# Designing a minibinder for an AlpA family phage regulatory protein

The target is an AlpA family phage regulatory protein from Betaproteobacteria.

Target sequence: MLQISRSTAQAPTPALEKVPAAARRMGCSISGVYREIRAKRLGPLVKLSARSSALPSASVDSWIAARIAEAKQNTTGEKTDSAV

Starting binder sequence: PSVQQFVDALGRKVADDEDLRIMVEVLEEVVRGMSAEEALEHFLEDMPEPSNQRIVREAYAEAERAAAS

Computed backbone of the complex, before any changes:
């Protein structure tokens, strides 16, 4: 019975996000995220420290927007699967 | 060991696994310029699955032996 339309605890969008979080937002596997980075459609990975990297959240947002725009250009015949 | 010795050993160990190869290829660029120990910690954090961590640690050990000979 949980309604999720309440955003009381949602922090501002971070400038950087970790690859697993990006995978969840993109709806693909972690290896899928790395494929997009290698293809230069996403990224680059940003060093946060010697021990960790993250993606620019704006790059993830742009990737998502591009995929949605492509789907909208194909007005019918598309199956809407939201993979998480 | 040098970061290059470590990364070279790791690349050989993952050559047969397309997903791992891609991950290593991407992370290679990120760890360029780090010490080998810093790169090790980076790979372990970004490849947290136990089987992947074992492969990463084995590559590091191989590079250590090469450097210490």
């Amino acid at each position: 019975m949980l309604q999720i339309s309440r955003s009381t605890a949602q922090a501002p969008t971070p400038a950087l996000e970790k690859v697993p979080a990006a995978a969840r937002r993109m709806g693909c596997s972690i290896s899928g995220v790395y494929r997009e980075i290698r293809a230069k459609r996403l990224g680059p990975l940003v060093k946060l420290s010697a021990r960790s990297s993250a993606l620019p959240s704006a790059s993830v947002d742009s990737w998502i927007a591009a995929r949605i725009a492509e789907a909208k250009q194909n007005t019918t015949g598309e199956k809407t699967d939201s993979a998480v | 060991p040098s970061v290059q010795q470590f990364v070279d050993a790791l690349g050989r160990k993952v050559a047969d696994d397309e997903d791992l190869r891609i991950m290593v290829e991407v992370l290679e660029e990120v760890v360029r310029g780090m010490s080998a120990e810093e790169a090790l910690e980076h790979f372990l954090e970004d490849m947290p699955e136990p089987s992947n961590q074992r492969i990463v640690r084995e590559a590091y050990a191989e590079a250590e032996r090469a450097a210490a000979s």

All structures here are predicted, and each effect reflects a computed assessment of the interface, not a measurement.

## 1. Binder positions 21 and 41

What follows from changing arginine 21 to tryptophan in helix 2 and glutamate 41 to tryptophan in helix 3?

The pair is predicted to weaken binding greatly, so the starting design remains the current lead. Binder Arg21 sits near the like-charged target Arg38, while Glu41 forms a salt bridge with target Arg51. The variant has no reliable modelled placement. Losing the bridge or adding two bulky rings may outweigh any relief from repulsion.

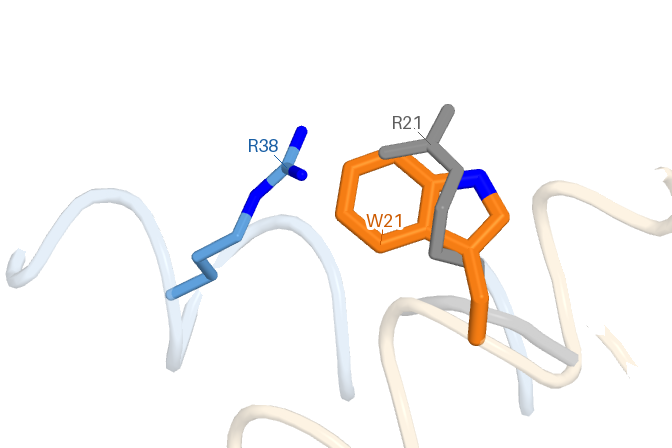
Arginine 21 to tryptophan near target Arg38, overlaid on the earlier pose, with the old side chain gray, the new one orange and the target blue. In every panel, a dashed line is a polar contact in that particular model; the text follows the consensus of the predictions, so the two can differ.

## 2. Binder positions 17 and 29

How does the binder respond to changing aspartate 17 to asparagine in a loop and glutamate 29 to lysine in helix 2?

This variant is predicted to strengthen binding, and both replacements are carried forward. Binder Glu29 only grazes target Lys40, and neither new residue makes a lasting contact. Elsewhere, the backbone of binder Asp46 gains a hydrogen bond to target Tyr34. Contacts at the replaced positions do not explain the gain, which may be indirect.

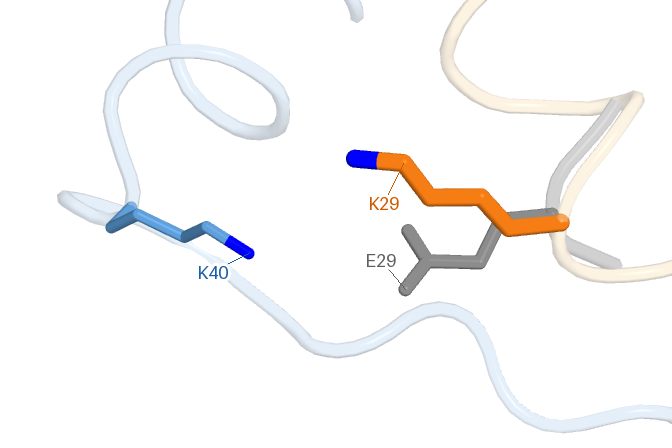
Glutamate 29 to lysine, shown with target Lys40.

## 3. Binder positions 23 and 42

What is the effect of changing methionine 23 to leucine in helix 2 and histidine 42 to tyrosine in helix 3?

Binding is predicted to weaken sharply. In the current lead, Met23 rests against target Ile30, Ser31 and Tyr34. Binder His42 hydrogen bonds to target Ser53 and the backbone of Ala50 and Ser52. No dependable complex emerges for the variant. The longer tyrosine may not fit this polar network, though branched leucine could also contribute.

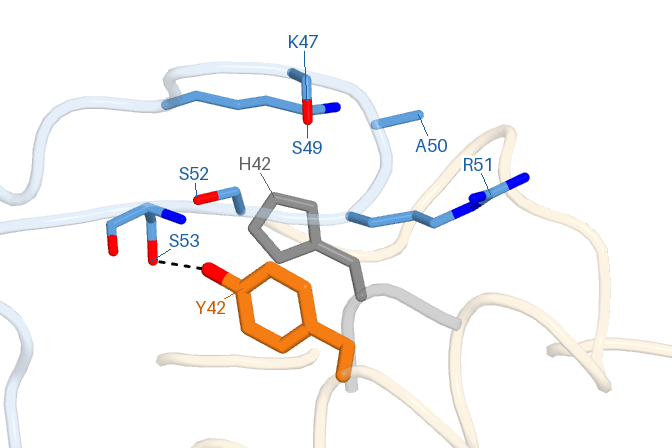
Histidine 42 to tyrosine, with target Lys47 and Ser49 through Ser53.

## 4. Binder positions 41 and 45

Within helix 3, what comes of changing glutamate 41 to alanine and glutamate 45 to valine?

Together they are predicted to weaken binding substantially. The current lead pairs Glu41 with target Arg51 and Glu45 with target Lys18. Neither nonpolar replacement can form a salt bridge, which plausibly explains the decline, although the variant's position on the target is uncertain.

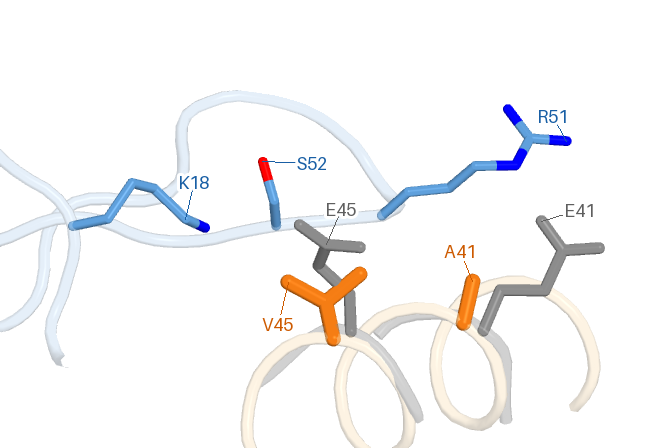
Glutamate 45 to valine and glutamate 41 to alanine, overlaid on the earlier pose with target Lys18, Arg51 and Ser52.

## 5. Binder positions 22 and 42

How does isoleucine 22 to glutamate in helix 2 fare alongside histidine 42 to tyrosine?

The combination is predicted to weaken binding severely. Binder Ile22 lies against target Tyr34, Arg35 and Arg38, and the variant cannot be placed with confidence. Glutamate might seem suited to two arginines, but their hydrocarbon stems and the tyrosine ring may prefer a nonpolar neighbor. Losing binder His42 could also account for the result.

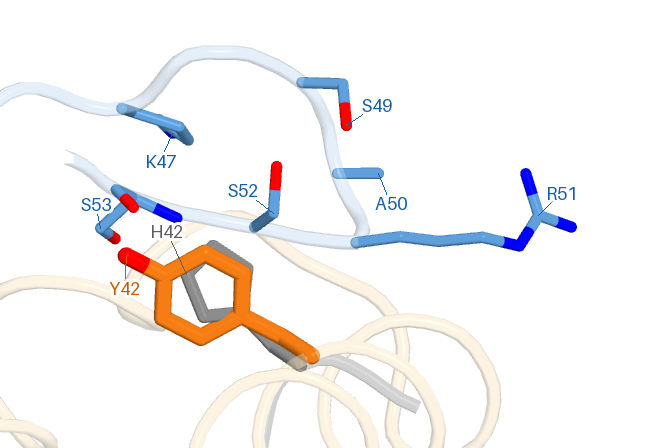
Histidine 42 to tyrosine, superimposed on the earlier pose with target Lys47 and Ser49 through Ser53.

## 6. Binder positions 4, 19 and 34

What happens on changing glutamine 4 to arginine in helix 1, aspartate 19 to proline in helix 2 and methionine 34 to asparagine in a loop?

These replacements are predicted to strengthen binding greatly, and all three join the current lead. Where binder Met34 simply leans on target Lys47 and Ala50, Asn34 hydrogen bonds to Lys47 and the Ala50 backbone while still touching Ala50. A small amide seems well matched to these polar groups.

Binder Pro19 gives up the salt bridge from Asp19 to target Arg35 and only brushes Ser31, but proline may steady the beginning of its helix. Binder position 4 has no persistent contact before or after. No replacement can be credited alone.

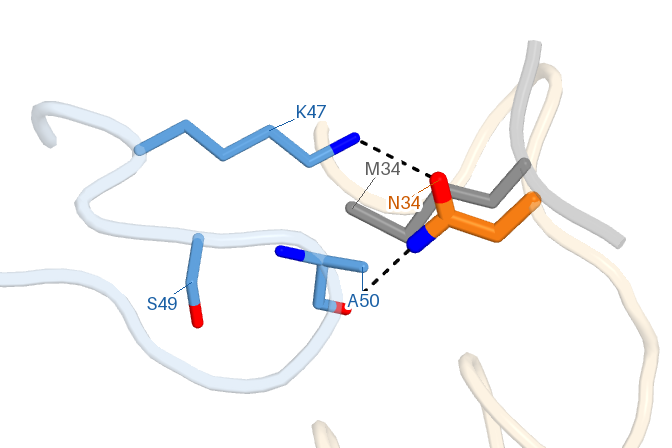
Methionine 34 to asparagine, with target Lys47, Ser49 and Ala50.

## 7. Binder positions 23 and 42

What does changing methionine 23 to lysine and histidine 42 to leucine do?

It is predicted to weaken binding markedly, leaving no trustworthy bound arrangement. Lysine brings a charge to where binder Met23 meets target Ile30, Ser31 and Tyr34, a largely nonpolar patch. Leucine's side chain cannot reproduce the hydrogen bonds from binder His42 to target Ala50, Ser52 and Ser53. Either mismatch could be responsible.

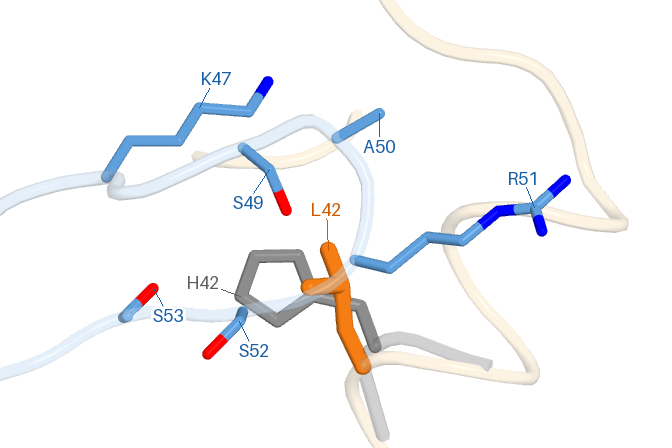
Histidine 42 to leucine, laid over the earlier pose with target Lys47 and Ser49 through Ser53.

## 8. Binder positions 25 and 27

Within helix 2, what results from changing glutamate 25 to aspartate and leucine 27 to phenylalanine?

The variant is predicted to weaken binding by a wide margin. Binder Asp25 still touches target Arg38 but loses the salt bridge, probably because it is shorter. Binder Phe27 keeps leucine's contact with target Tyr34 and also reaches Leu45.

Hydrogen bonds disappear elsewhere: from binder His42 to the target Ser52 backbone, and from binder Asp46 to target Tyr34 and the Ser53 backbone. The larger ring may nudge helix 3 out of place.

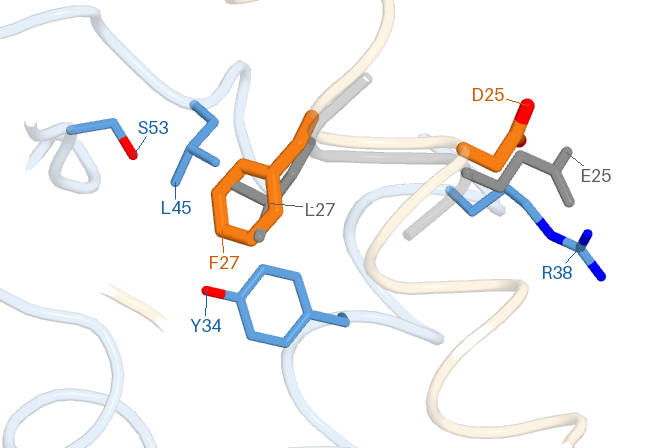
Leucine 27 to phenylalanine and glutamate 25 to aspartate, with target Tyr34, Arg38, Leu45 and Ser53.

## 9. Binder positions 25, 38 and 45

How does glutamate 25 to glutamine perform with glutamate 38 to valine and glutamate 45 to arginine, both in helix 3?

Binding is predicted to weaken greatly. In the current lead, Glu25 pairs with target Arg38, Glu38 touches target Ala50, and Glu45 pairs with target Lys18. The variant's contacts are unresolved, but neither salt bridge can survive these replacements, and the new arginine may repel Lys18.

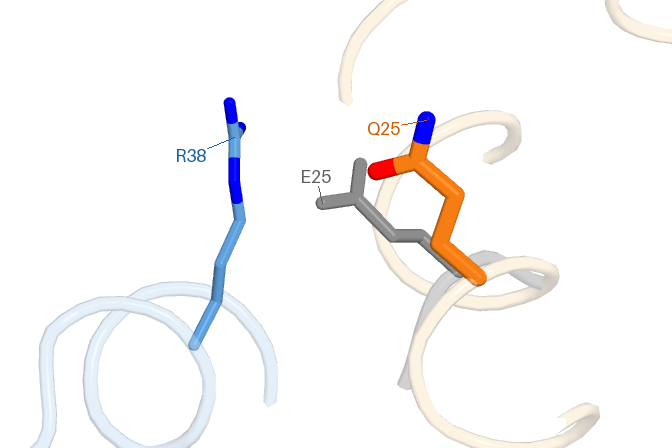
Glutamate 25 to glutamine, overlaid on the earlier pose with target Arg38.

## 10. Binder positions 30, 41 and 46

What follows from changing valine 30 to glutamate in helix 2, plus glutamate 41 to arginine and aspartate 46 to glutamine in helix 3?

This set is predicted to weaken binding sharply. Binder Glu30 keeps valine's backbone hydrogen bond to target Lys47, shifts its packing from Lys47 to Leu45, and bonds to Ser53. Binder Arg41 still lies against target Arg51, now as a like charge.

Binder Gln46 retains the bond to the target Ser53 backbone but loses aspartate's salt bridge with Lys18 and its bonds to Tyr34 and the Ser53 side chain. These losses and the added repulsion probably outweigh the new contacts.

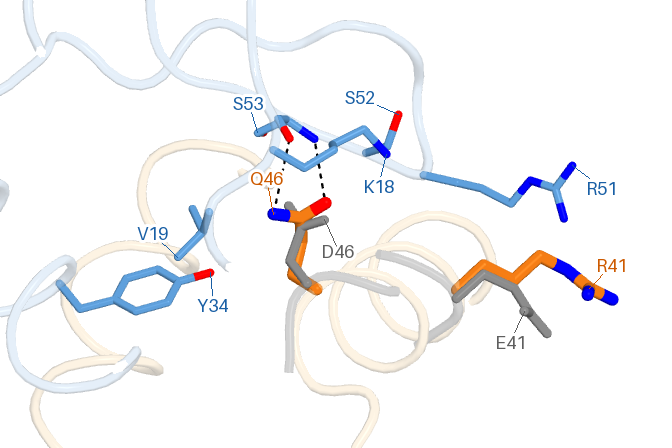
Aspartate 46 to glutamine and glutamate 41 to arginine, with target residues including Lys18, Tyr34, Arg51 and Ser53.

## 11. Binder positions 19, 25 and 38

What is the effect of changing proline 19 to glycine, glutamate 25 to glutamine and glutamate 38 to glutamine?

The three are predicted to weaken binding substantially, and no convincing complex forms. Binder Pro19 only skims target Ser31, so glycine may matter more by loosening helix 2. The glutamines preserve size but remove charge beside target Arg38 and Ala50, making the lost Arg38 salt bridge a plausible contributor.

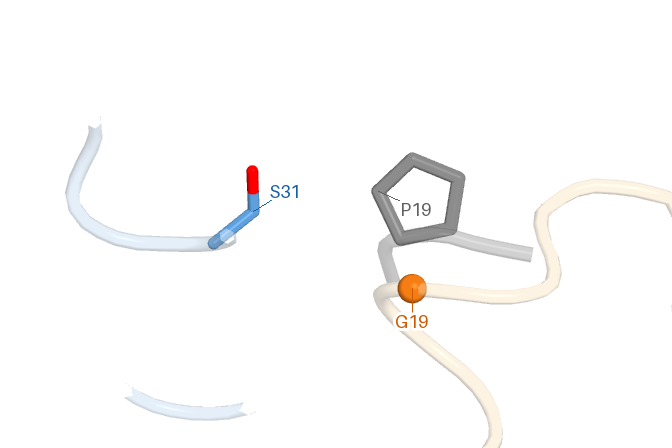
Proline 19 to glycine, superimposed on the earlier pose with target Ser31.

## 12. Binder positions 23, 32 and 45

How does the binder respond to methionine 23 to alanine, arginine 32 to tyrosine in a loop, and glutamate 45 to tyrosine?

Its binding is predicted to weaken markedly. Binder Ala23 reaches target Tyr34 but no longer Ile30 or Ser31. Binder Tyr32 loses arginine's faint contact with target Lys47, while Tyr45 trades the salt bridge to target Lys18 for glancing contacts. Binder Asp46 also loses its bond to the target Ser53 backbone. Thinner packing and poorer charge pairing probably both matter.

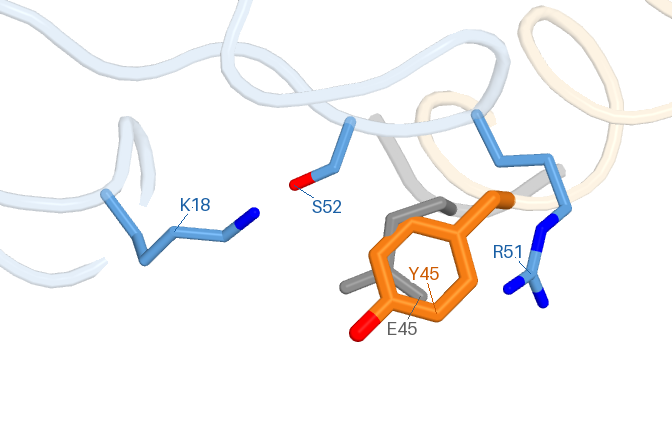
Glutamate 45 to tyrosine, with target Lys18, Arg51 and Ser52.

## 13. Binder positions 25 and 45

What comes of changing glutamate 25 to arginine and glutamate 45 to isoleucine?

This pair is predicted to weaken binding severely. It removes the glutamates that pair with target Arg38 and Lys18, and may set a positive charge against Arg38. With no reliable placement for the variant, that repulsion remains an inference.

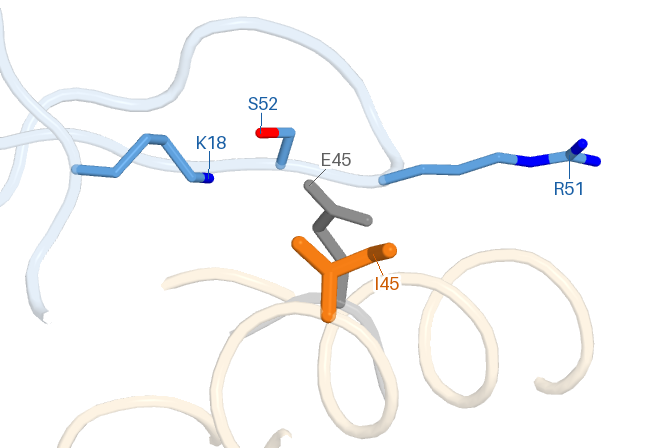
Glutamate 45 to isoleucine, laid over the earlier pose with target Lys18, Arg51 and Ser52.

## 14. Binder positions 23, 25 and 38

What happens with methionine 23 to phenylalanine, glutamate 25 to tyrosine and glutamate 38 to aspartate?

The replacements are predicted to weaken binding greatly, and the bound geometry becomes uncertain. A rigid ring may fit target Ile30, Ser31 and Tyr34 less well than flexible methionine. Tyrosine cannot keep the salt bridge to target Arg38, and aspartate may fall short of target Ala50.

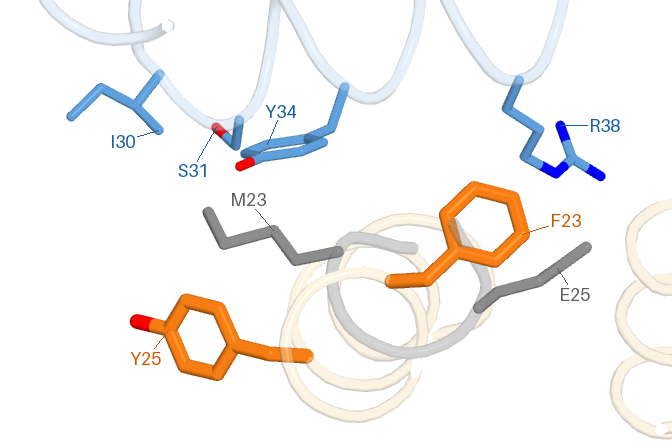
Methionine 23 to phenylalanine and glutamate 25 to tyrosine, with target Ile30, Ser31, Tyr34 and Arg38.

## 15. Binder positions 25 and 38

How does a variant with glutamate 25 to leucine and glutamate 38 to leucine fare?

It is predicted to weaken binding sharply and finds no clear seat on the target. Leucine could in principle mimic the glutamates' packing against target Arg38 and Ala50, but it offers no negative charge. This suggests that nonpolar bulk is insufficient at one or both positions.

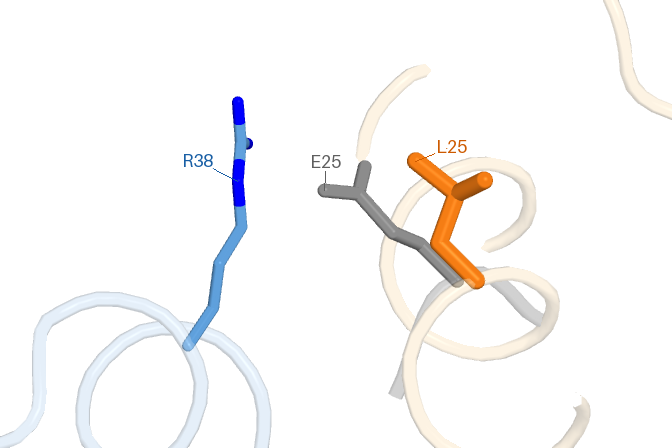
Glutamate 25 to leucine, overlaid on the earlier pose with target Arg38.

## 16. Binder positions 22, 30 and 45

What results from changing isoleucine 22 to threonine, valine 30 to glutamate and glutamate 45 to arginine?

Binding is predicted to weaken substantially, with no dependable structure to inspect. Threonine offers less nonpolar surface to target Tyr34, Arg35 and Arg38. Glutamate may disturb valine's fit against target Lys47, and arginine could turn attraction to target Lys18 into repulsion.

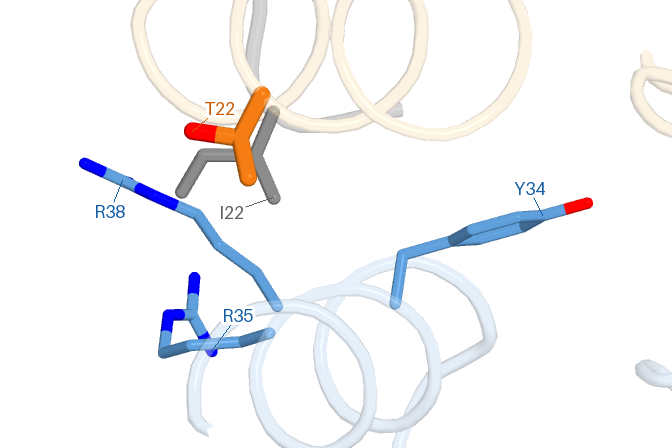
Isoleucine 22 to threonine, superimposed on the earlier pose with target Tyr34, Arg35 and Arg38.

## What the predictions favor

Variant 6 is the best overall and is predicted to bind far more strongly than the start. It carries glutamine 4 to arginine, aspartate 17 to asparagine, aspartate 19 to proline, glutamate 29 to lysine and methionine 34 to asparagine.

Final binder sequence: PSVRQFVDALGRKVADNEPLRIMVEVLEKVVRGNSAEEALEHFLEDMPEPSNQRIVREAYAEAERAAAS

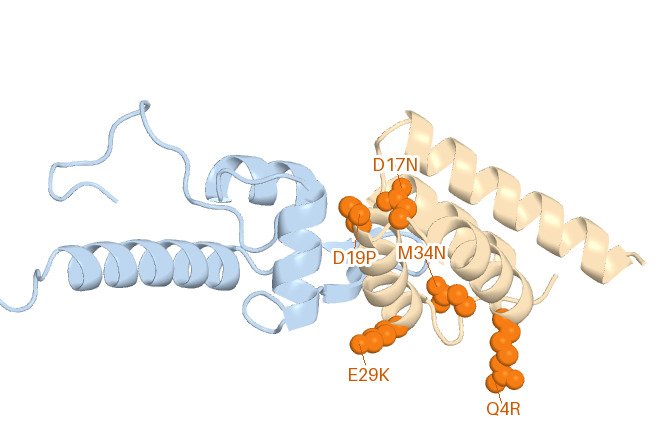
The whole final complex, with the target pale blue, the binder pale orange and side chains that differ from the start as orange spheres.

In this confidently modelled interface, the predictions favor medium-sized nonpolar side chains along binder helix 2. Ile22, Met23, Val26 and Leu27 gather around target Tyr34, while binder Val30 meets target Lys47. Compact hydrogen bonding residues, binder Asn34 and His42, suit the target stretch from Lys47 to Ser53.

They also favor acids facing the target's positive charges: binder Glu25 at Arg38, and binder Glu45 and Asp46 at Lys18. Binder Glu38 and Glu41 add packing against target Ala50 and Arg51. Not every salt bridge appears essential, since the final design lacks the original ones to target Arg35 and Arg51.

Because every variant combines replacements, individual preferences remain inferences. Taken together, the predictions argue against removing or reversing the charges at binder positions 25, 45 and 46, shortening Glu25, replacing His42 or Met23, making position 22 polar, or enlarging Leu27.